# Tuning a nanobody against a Budviciaceae lipoprotein-related protein

The target, a lipoprotein-related protein from Budviciaceae: MHFLKVLSGAALAAALVGCSAADQAPTGPQVTGSVAYRERIALPKNANVTVTLADISRADAPARVLSSVTFPAKGKQVPFSFSLPYKPEQLVGAQTVSLFATISVDGKLLYTSTSVNEVLTNGSPAERNVLLERVQP

The starting nanobody (VHH): ELQLVESGGGLVQAGGSLTVSCAASGRTFSDRLMGWSRQAPGKERELVAVINIIGTFSYADTVKGRFTISRDNAKNTLYLQMNSLKPEDTAMYYCAARRLGSKEFAYWGQGTQVTVSG

Co-folded model of the target and the binder:
């Protein structure tokens, strides 16, 4: 008799018109560049590349992560291009902002940046190519 | 010159826990990759843990889930917390730092002995 009360959940299903946030292009400023290493060694198929933008102004404190992206290597080889969005308000009071990158497989760090790659601060550009070093003695 | 001094080693029973420390002096280490290596008698040196400038860490499979690397930049100190210790973990444990822009660890401590009995 009151079939409409049972179907109120079905009306909510029509409100589920998909709008994936993952399909939206980033707006606002970006830091761009590439990630590479010099070794002529192919990455495992399940390798992941992570690029991180961090405020490292305070040497006595942990780095403050501003933005990060992780993407699979998926059979591709270096160099890997990236675009990393940031919010300009995050730079207020920051004296040194740097890119860092890693390549990992199954949680094991294979490659990492080993130095500061300054961007955005002290006249540094919003683009930098990041050279990684293999993690080994 | 960056100098590294390990401490906190000792004798511990299997299944026990131990924390080793690495004090840095001469300059800060917050701008470089740091790590712990170990060498058991008759074996090659093994890199067991690393931590980068932003706190990203990684472990050798032999210690994953049991060991934790951390650092305190204000105290210029690197730590290795070792839990669920096994006789196979018996080794000299070395703190190491990479020279800026280098592919290799260039600064090494003298080591601290960890001995796991039982």
């Amino acid at each position: 008799m009151h079939f409409l009360k049972v179907l109120s959940g079905a009306a909510l299903a029509a409100a589920l018109v998909g709008c994936s946030a993952a399909d939206q292009a980033p707006t606002g400023p970006q830091v761009t560049g590439s990630v590479a290493y010099r070794e002529r060694i192919a990455l495992p198929k399940n390798a992941n590349v992570t690029v991180t933008l961090a405020d490292i102004s305070r040497a006595d404190a942990p780095a403050r992560v501003l933005s990060s992206v992780t993407f699979p290597a998926k059979g591709k080889q270096v160099p890997f291009s990236f675009s990393l969005p940031y919010k300009p308000e995050q730079l207020v009071g920051a004296q040194t902002v740097s890119l860092f990158a890693t390549i990992s497989v199954d949680g094991k760090l294979l490659y990492t940046s080993t130095s500061v790659n300054e961007v955005l601060t002290n006249g540094s550009p919003a683009e930098r190519n990041v050279l990684l070093e293999r993690v080994q003695p | 010159e960056l100098q590294l001094v390990e401490s906190g080693g000792g004798l511990v029973q299997a299944g026990g826990s131990l924390t080793v420390s690495c004090a840095a002096s001469g300059r800060t280490f917050s701008d470089r990759l740091m790590g712990w290596s170990r060498q058991a008698p008759g074996k090659e040196r093994e890199l067991v843990a690393v931590i980068n400038i932003i706190g990203t860490f990684s472990y050798a499979d032999t210690v994953k889930g049991r060991f934790t690397i951390s650092r305190d930049n204000a105290k210029n100190t690197l730590y290795l917390q070792m839990n669920s210790l096994k006789p196979e973990d018996t080794a000299m444990y070395y703190c190491a730092a990479r020279r800026l822009g280098s592919k290799e660890f260039a600064y090494w401590g003298q080591g601290t002995q960890v001995t796991v009995s039982g």

The site spans strands and loops of the target. In the binder's CDR2, I53 and I54 rest against target F100, V50 meets target V135, and S58 hydrogen-bonds to the backbone of target L109. CDR1 sets L33 against target T112, while the framework reaches target D60 and D106. Numbering is sequential along each chain rather than by an antibody scheme.

All structures and outcomes here are computed predictions, untested by experiment.

## 1. D31E

Problem: Is the D31E variant predicted to outperform the starting design at binding?

Solution: No, it underperforms. In CDR1, D31 only grazes target T114. Glutamate keeps the charge and adds one carbon, yet the variant has no reliable pose. So faint a contact doesn't explain the loss.

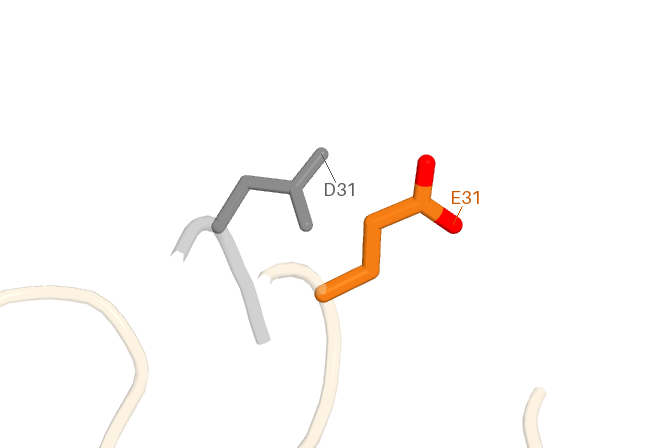
D31E, with no target residue near enough to draw; close-ups show old side chains in gray, new ones in orange and target residues in blue. Only one of the repeated predictions is pictured each time, with dashes for its possible hydrogen bonds; the description keeps to bonds found in a majority of the models.

## 2. S30W/F105K

Problem: In which direction does S30W/F105K push predicted binding?

Solution: Downward. S30 in CDR1 brushes target A59, and F105 in CDR3 has no consistent partner. With both edits, the binder cannot be placed confidently. The tryptophan's bulk, the lysine's charge or both could be responsible.

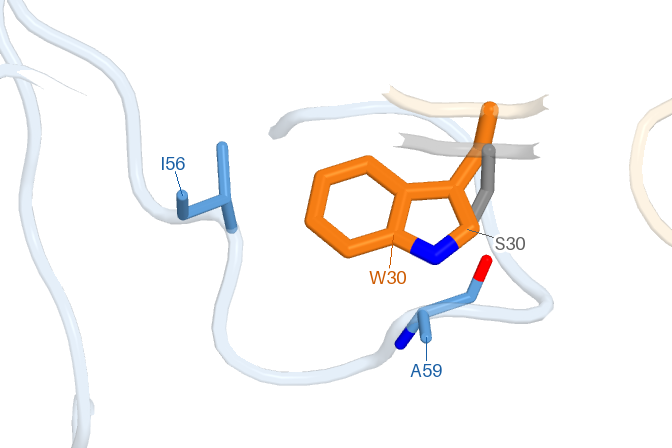
S30W beside target I56 and A59.

## 3. I53F

Problem: Predict the consequence of I53F for target engagement.

Solution: Probably much weaker engagement. I53 in CDR2 lies against target F100, and phenylalanine leaves the pose uncertain. Both side chains are hydrophobic, so shape likely matters: a broad, rigid ring may not fit where branched isoleucine does.

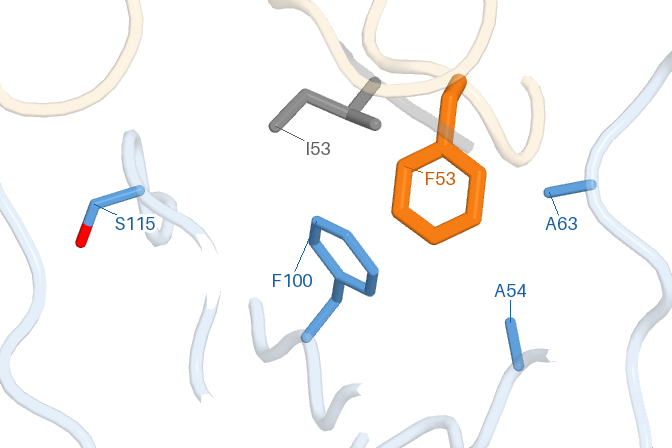
I53F among target A54, A63, F100 and S115.

## 4. Y59T

Problem: I'm considering ordering Y59T. Is it expected to bind better or worse than the running best?

Solution: Better, and it becomes the running best. This CDR2 position skims target K108 as either tyrosine or threonine. The aromatic ring seems dispensable, though the contacts don't reveal why a smaller side chain helps.

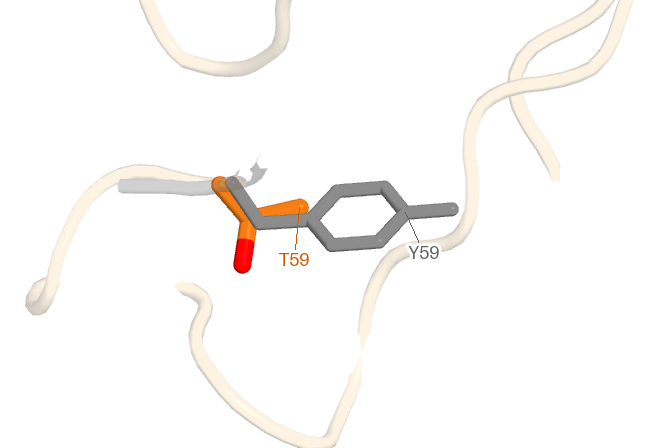
Y59T, with no target residue close enough to show.

## 5. L33T

Problem: Does L33T outperform the running best in modelled binding?

Solution: No, it falls far behind. L33 in CDR1 presses against target T112, whereas the threonine variant finds no dependable pose. Shorter and more polar, threonine probably cannot fill the space that leucine covers.

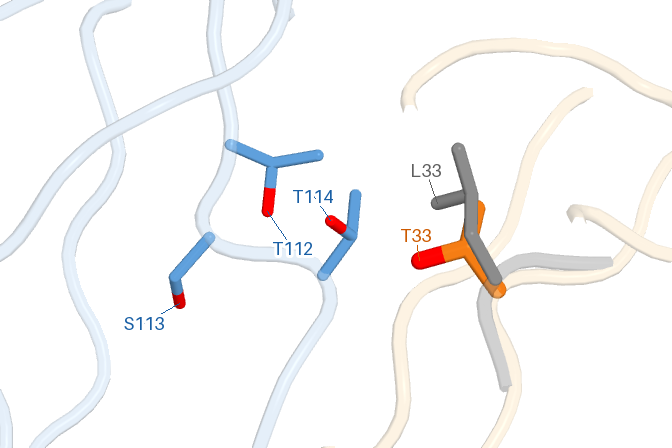
L33T laid onto the earlier design's pose, near target T112, S113 and T114.

## 6. T56V/F105W

Problem: Which way does T56V/F105W move predicted binding?

Solution: Sharply upward, and both edits carry forward. In CDR2, valine swaps a hydroxyl for a methyl and keeps the same light contact with target T102 and L109. In CDR3, the larger W105 just reaches target V135, where phenylalanine had no stable contact.

Nearby, binder G101 gains backbone hydrogen bonding to target T114, suggesting a better-seated CDR3. Neither edit can be credited alone.

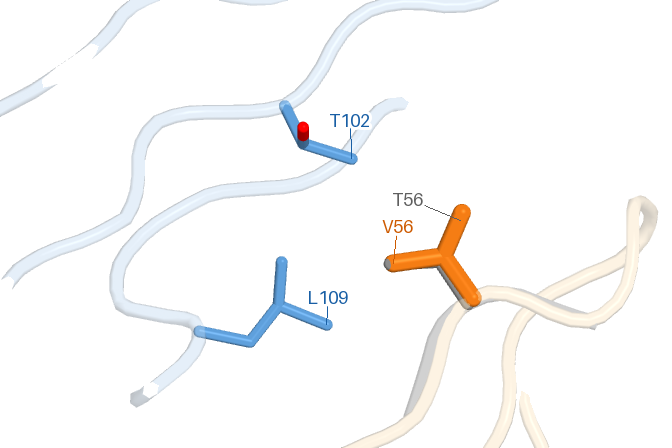
T56V beside target T102 and L109.

## 7. S30T

Problem: What is the expected effect of S30T on target engagement?

Solution: Probably no change, so S30 stays. Both small hydroxyl side chains graze target A59, and this edge of CDR1 appears to have room for an extra methyl without profiting from it.

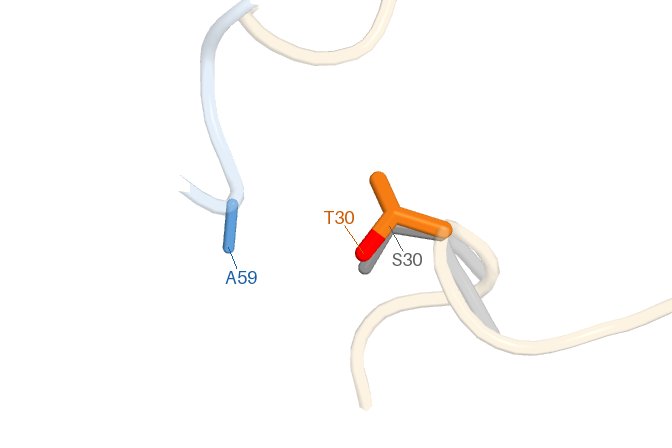
S30T next to target A59.

## 8. K103S

Problem: If I order K103S, should I expect better or worse binding than the running best?

Solution: Better; predicted binding improves and the edit is kept. K103 in CDR3 forms a salt bridge with target E39, which serine gives up for a slight touch on target E133. Perhaps immobilizing a long lysine and stripping away its water costs more than the bridge returns, but the contacts alone don't explain the gain.

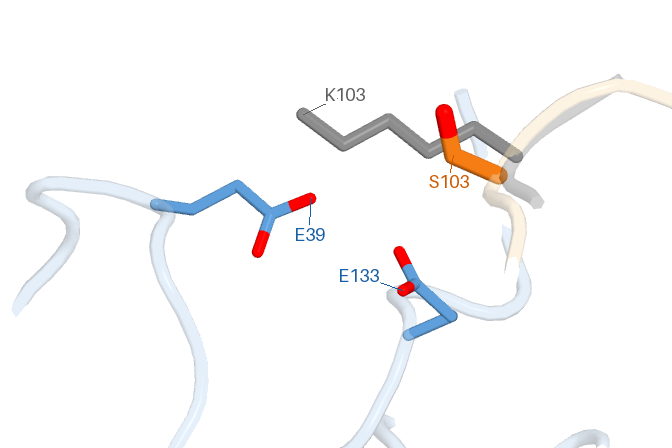
K103S with target E39 and E133.

## 9. N52S

Problem: Is N52S predicted to outperform the running best?

Solution: No, it underperforms badly. N52 in CDR2 hydrogen-bonds to target T112, which the shorter serine hardly reaches. Binder S30 and I53 also lose their packing against target A59 and S115, respectively, and binder N73 loses a hydrogen bond to the backbone of target A61. Such scattered losses suggest that the binder shifts.

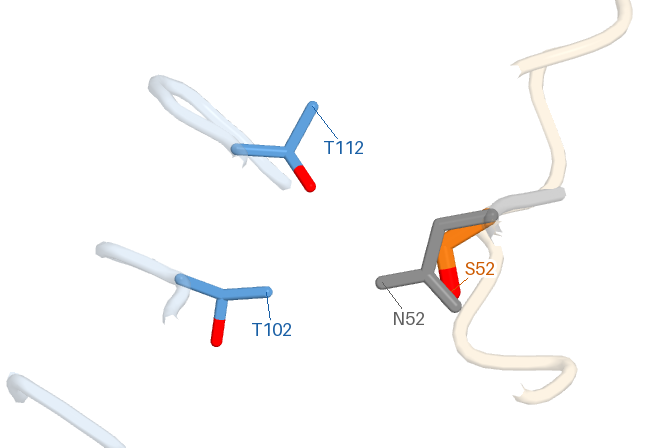
N52S near target T102 and T112.

## 10. V56M

Problem: In which direction does V56M push computed binding?

Solution: Downward. V56 sits lightly by target T102 and L109, while the longer methionine packs against target T50 and T102. Binder S58 gains contact with target K108, but binder I53 loses its packing on target S115. The added bulk may nudge CDR2 out of its preferred position.

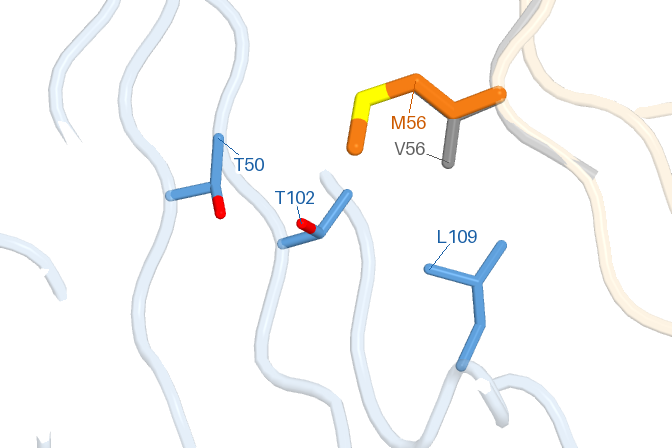
V56M among target T50, T102 and L109.

## 11. S102L

Problem: Predict what S102L does to target engagement.

Solution: It probably weakens it. The backbone of S102 in CDR3 hydrogen-bonds to target T114. Leucine lacks that bond and only brushes target T114 and E133, polar neighbors that may suit a greasy side chain poorly.

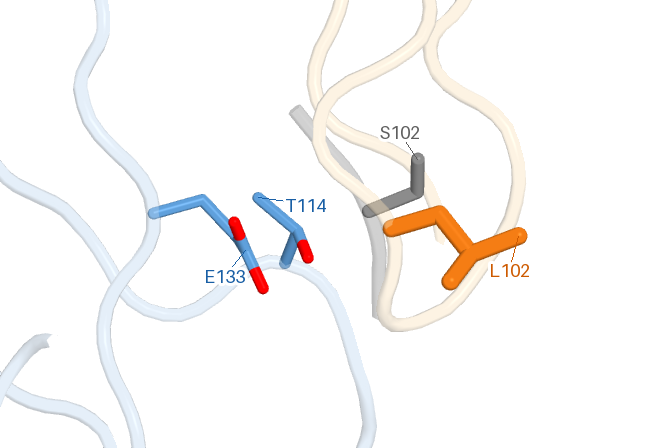
S102L beside target T114 and E133.

## 12. R98A

Problem: I'm weighing an order for R98A. Is its predicted binding better or worse than the running best's?

Solution: Better, making it the new running best. R98 in CDR3 hydrogen-bonds to the backbone of target R134 and V135, while alanine makes no lasting contact. However, binder S103 gains a hydrogen bond to target E133, and binder V50 and S58 settle against target L109 and K108.

Binder S30, L33 and I53 lose packing on target A59, T114 and S115, respectively. Removing the large arginine plausibly allows a better overall fit.

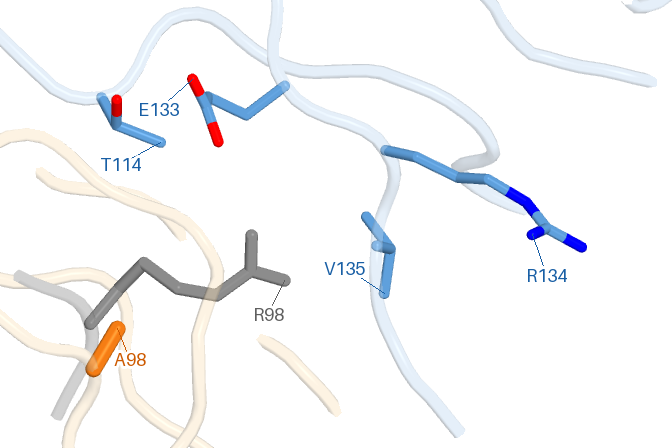
R98A with target T114, E133, R134 and V135.

## 13. D31N

Problem: Does D31N beat the running best in predicted binding?

Solution: No, they perform alike, and D31 stays. Asparagine is similar in size but uncharged, and grazes target T114 just as aspartate does. Taken with D31E, this suggests that length matters more than charge here.

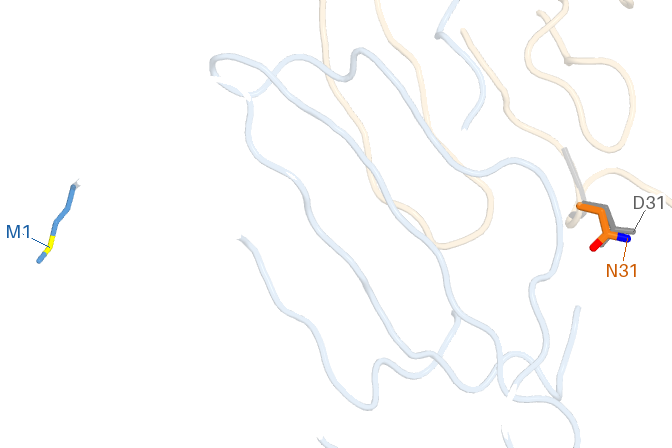
D31N with target M1.

## 14. N52D/V56T

Problem: Where does N52D/V56T push modelled binding?

Solution: Nowhere much, and neither edit is kept. D52 preserves the hydrogen bond to target T112 and packs against it, while the restored T56 leans on target T102. Both CDR2 edits conserve shape, which may explain the tie, though opposing effects could also cancel.

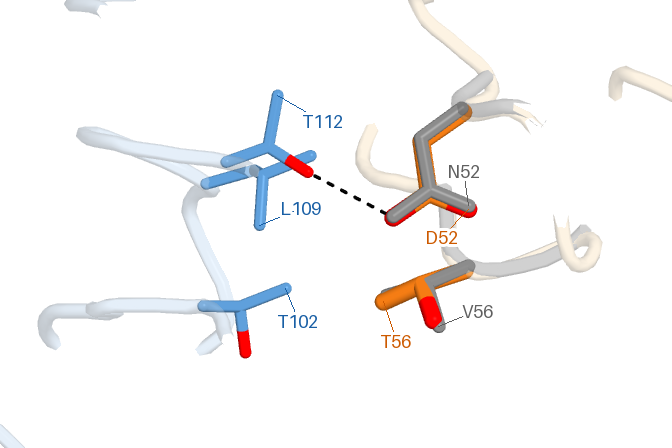
N52D/V56T near target T102, L109 and T112.

## 15. S102Q

Problem: What consequence do you predict for target engagement with S102Q?

Solution: Probably none, so S102 remains. Like leucine, glutamine loses the backbone hydrogen bond to target T114 and skims target T114 and E133. That bond therefore seems dispensable. Glutamine's polarity may suit these neighbors better, although this variant also carries R98A, which the leucine variant lacks.

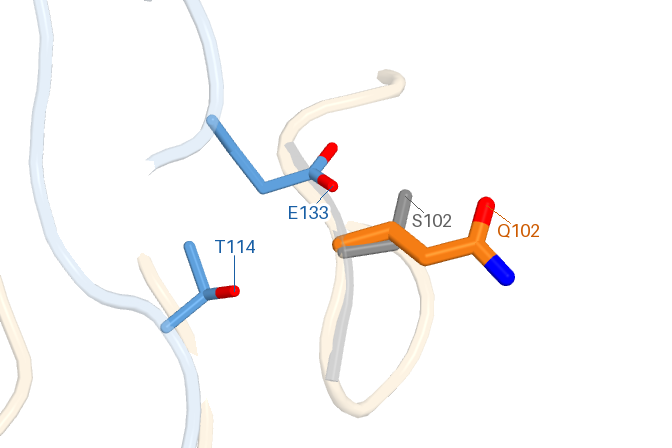
S102Q beside target T114 and E133.

## 16. N52T

Problem: Before I order N52T, is it expected to bind better or worse than the running best?

Solution: Neither; it's about the same, and N52 stays. Threonine loses the hydrogen bond to target T112, lightly touching it and target T102 and L109. Meanwhile, target E133 gains a hydrogen bond from binder S102 and loses packing from binder S103.

The missing T112 bond alone thus seems unlikely to explain N52S. Threonine's extra methyl may fill space that serine leaves empty, or R98A may make the position more forgiving.

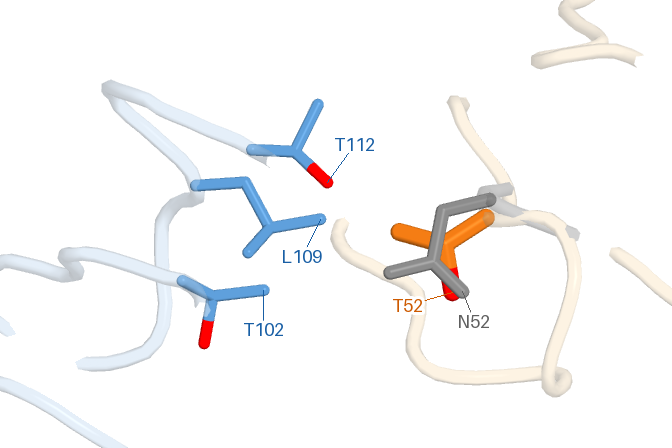
N52T among target T102, L109 and T112.

## The best design

The best design overall is variant 12, carrying T56V/Y59T/R98A/K103S/F105W. It is predicted to bind far better than the start, with a confidently modelled interface.

Its sequence: ELQLVESGGGLVQAGGSLTVSCAASGRTFSDRLMGWSRQAPGKERELVAVINIIGVFSTADTVKGRFTISRDNAKNTLYLQMNSLKPEDTAMYYCAAARLGSSEWAYWGQGTQVTVSG

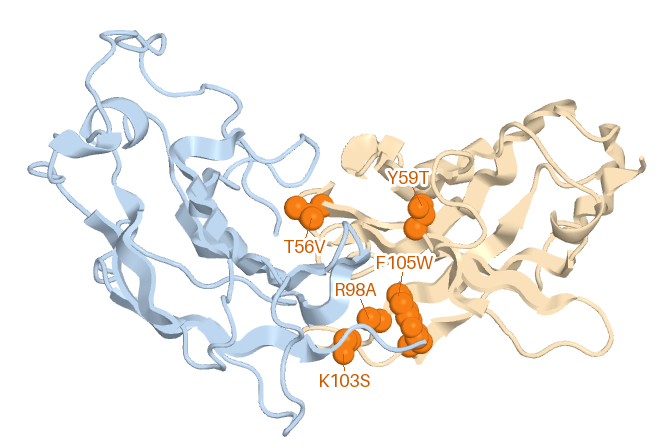
The whole final complex, with the target in pale blue, the binder in pale orange and side chains that differ from the start as orange spheres.

## What this target wants

The predictions favor an aliphatic core on the binder: L33 against target T112, I53 and I54 against target F100, and V50 against target L109 and V135. Beside it, binder position 52 accepts asparagine or threonine, and aspartate at least when paired with T56. Compact side chains suit binder positions 56 and 59, while S58 and K64 hydrogen-bond to the target's backbone.

In CDR3, they favor small residues at 98 and 103 and a polar one at 102. The backbones of binder G101 and S102 bond to target T114, and S103 bonds to target E133 and R134. Binder W105 lies against target Q136, though its benefit is seen only together with T56V.

The predictions disfavor phenylalanine at binder position 53, threonine at 33 and serine at 52 most strongly, followed by glutamate at 31, methionine at 56, leucine at 102 and the S30W/F105K pair. Overall fit appears to count for more than any single bond, since giving up the polar contacts of binder K103 and R98 improves predicted binding each time.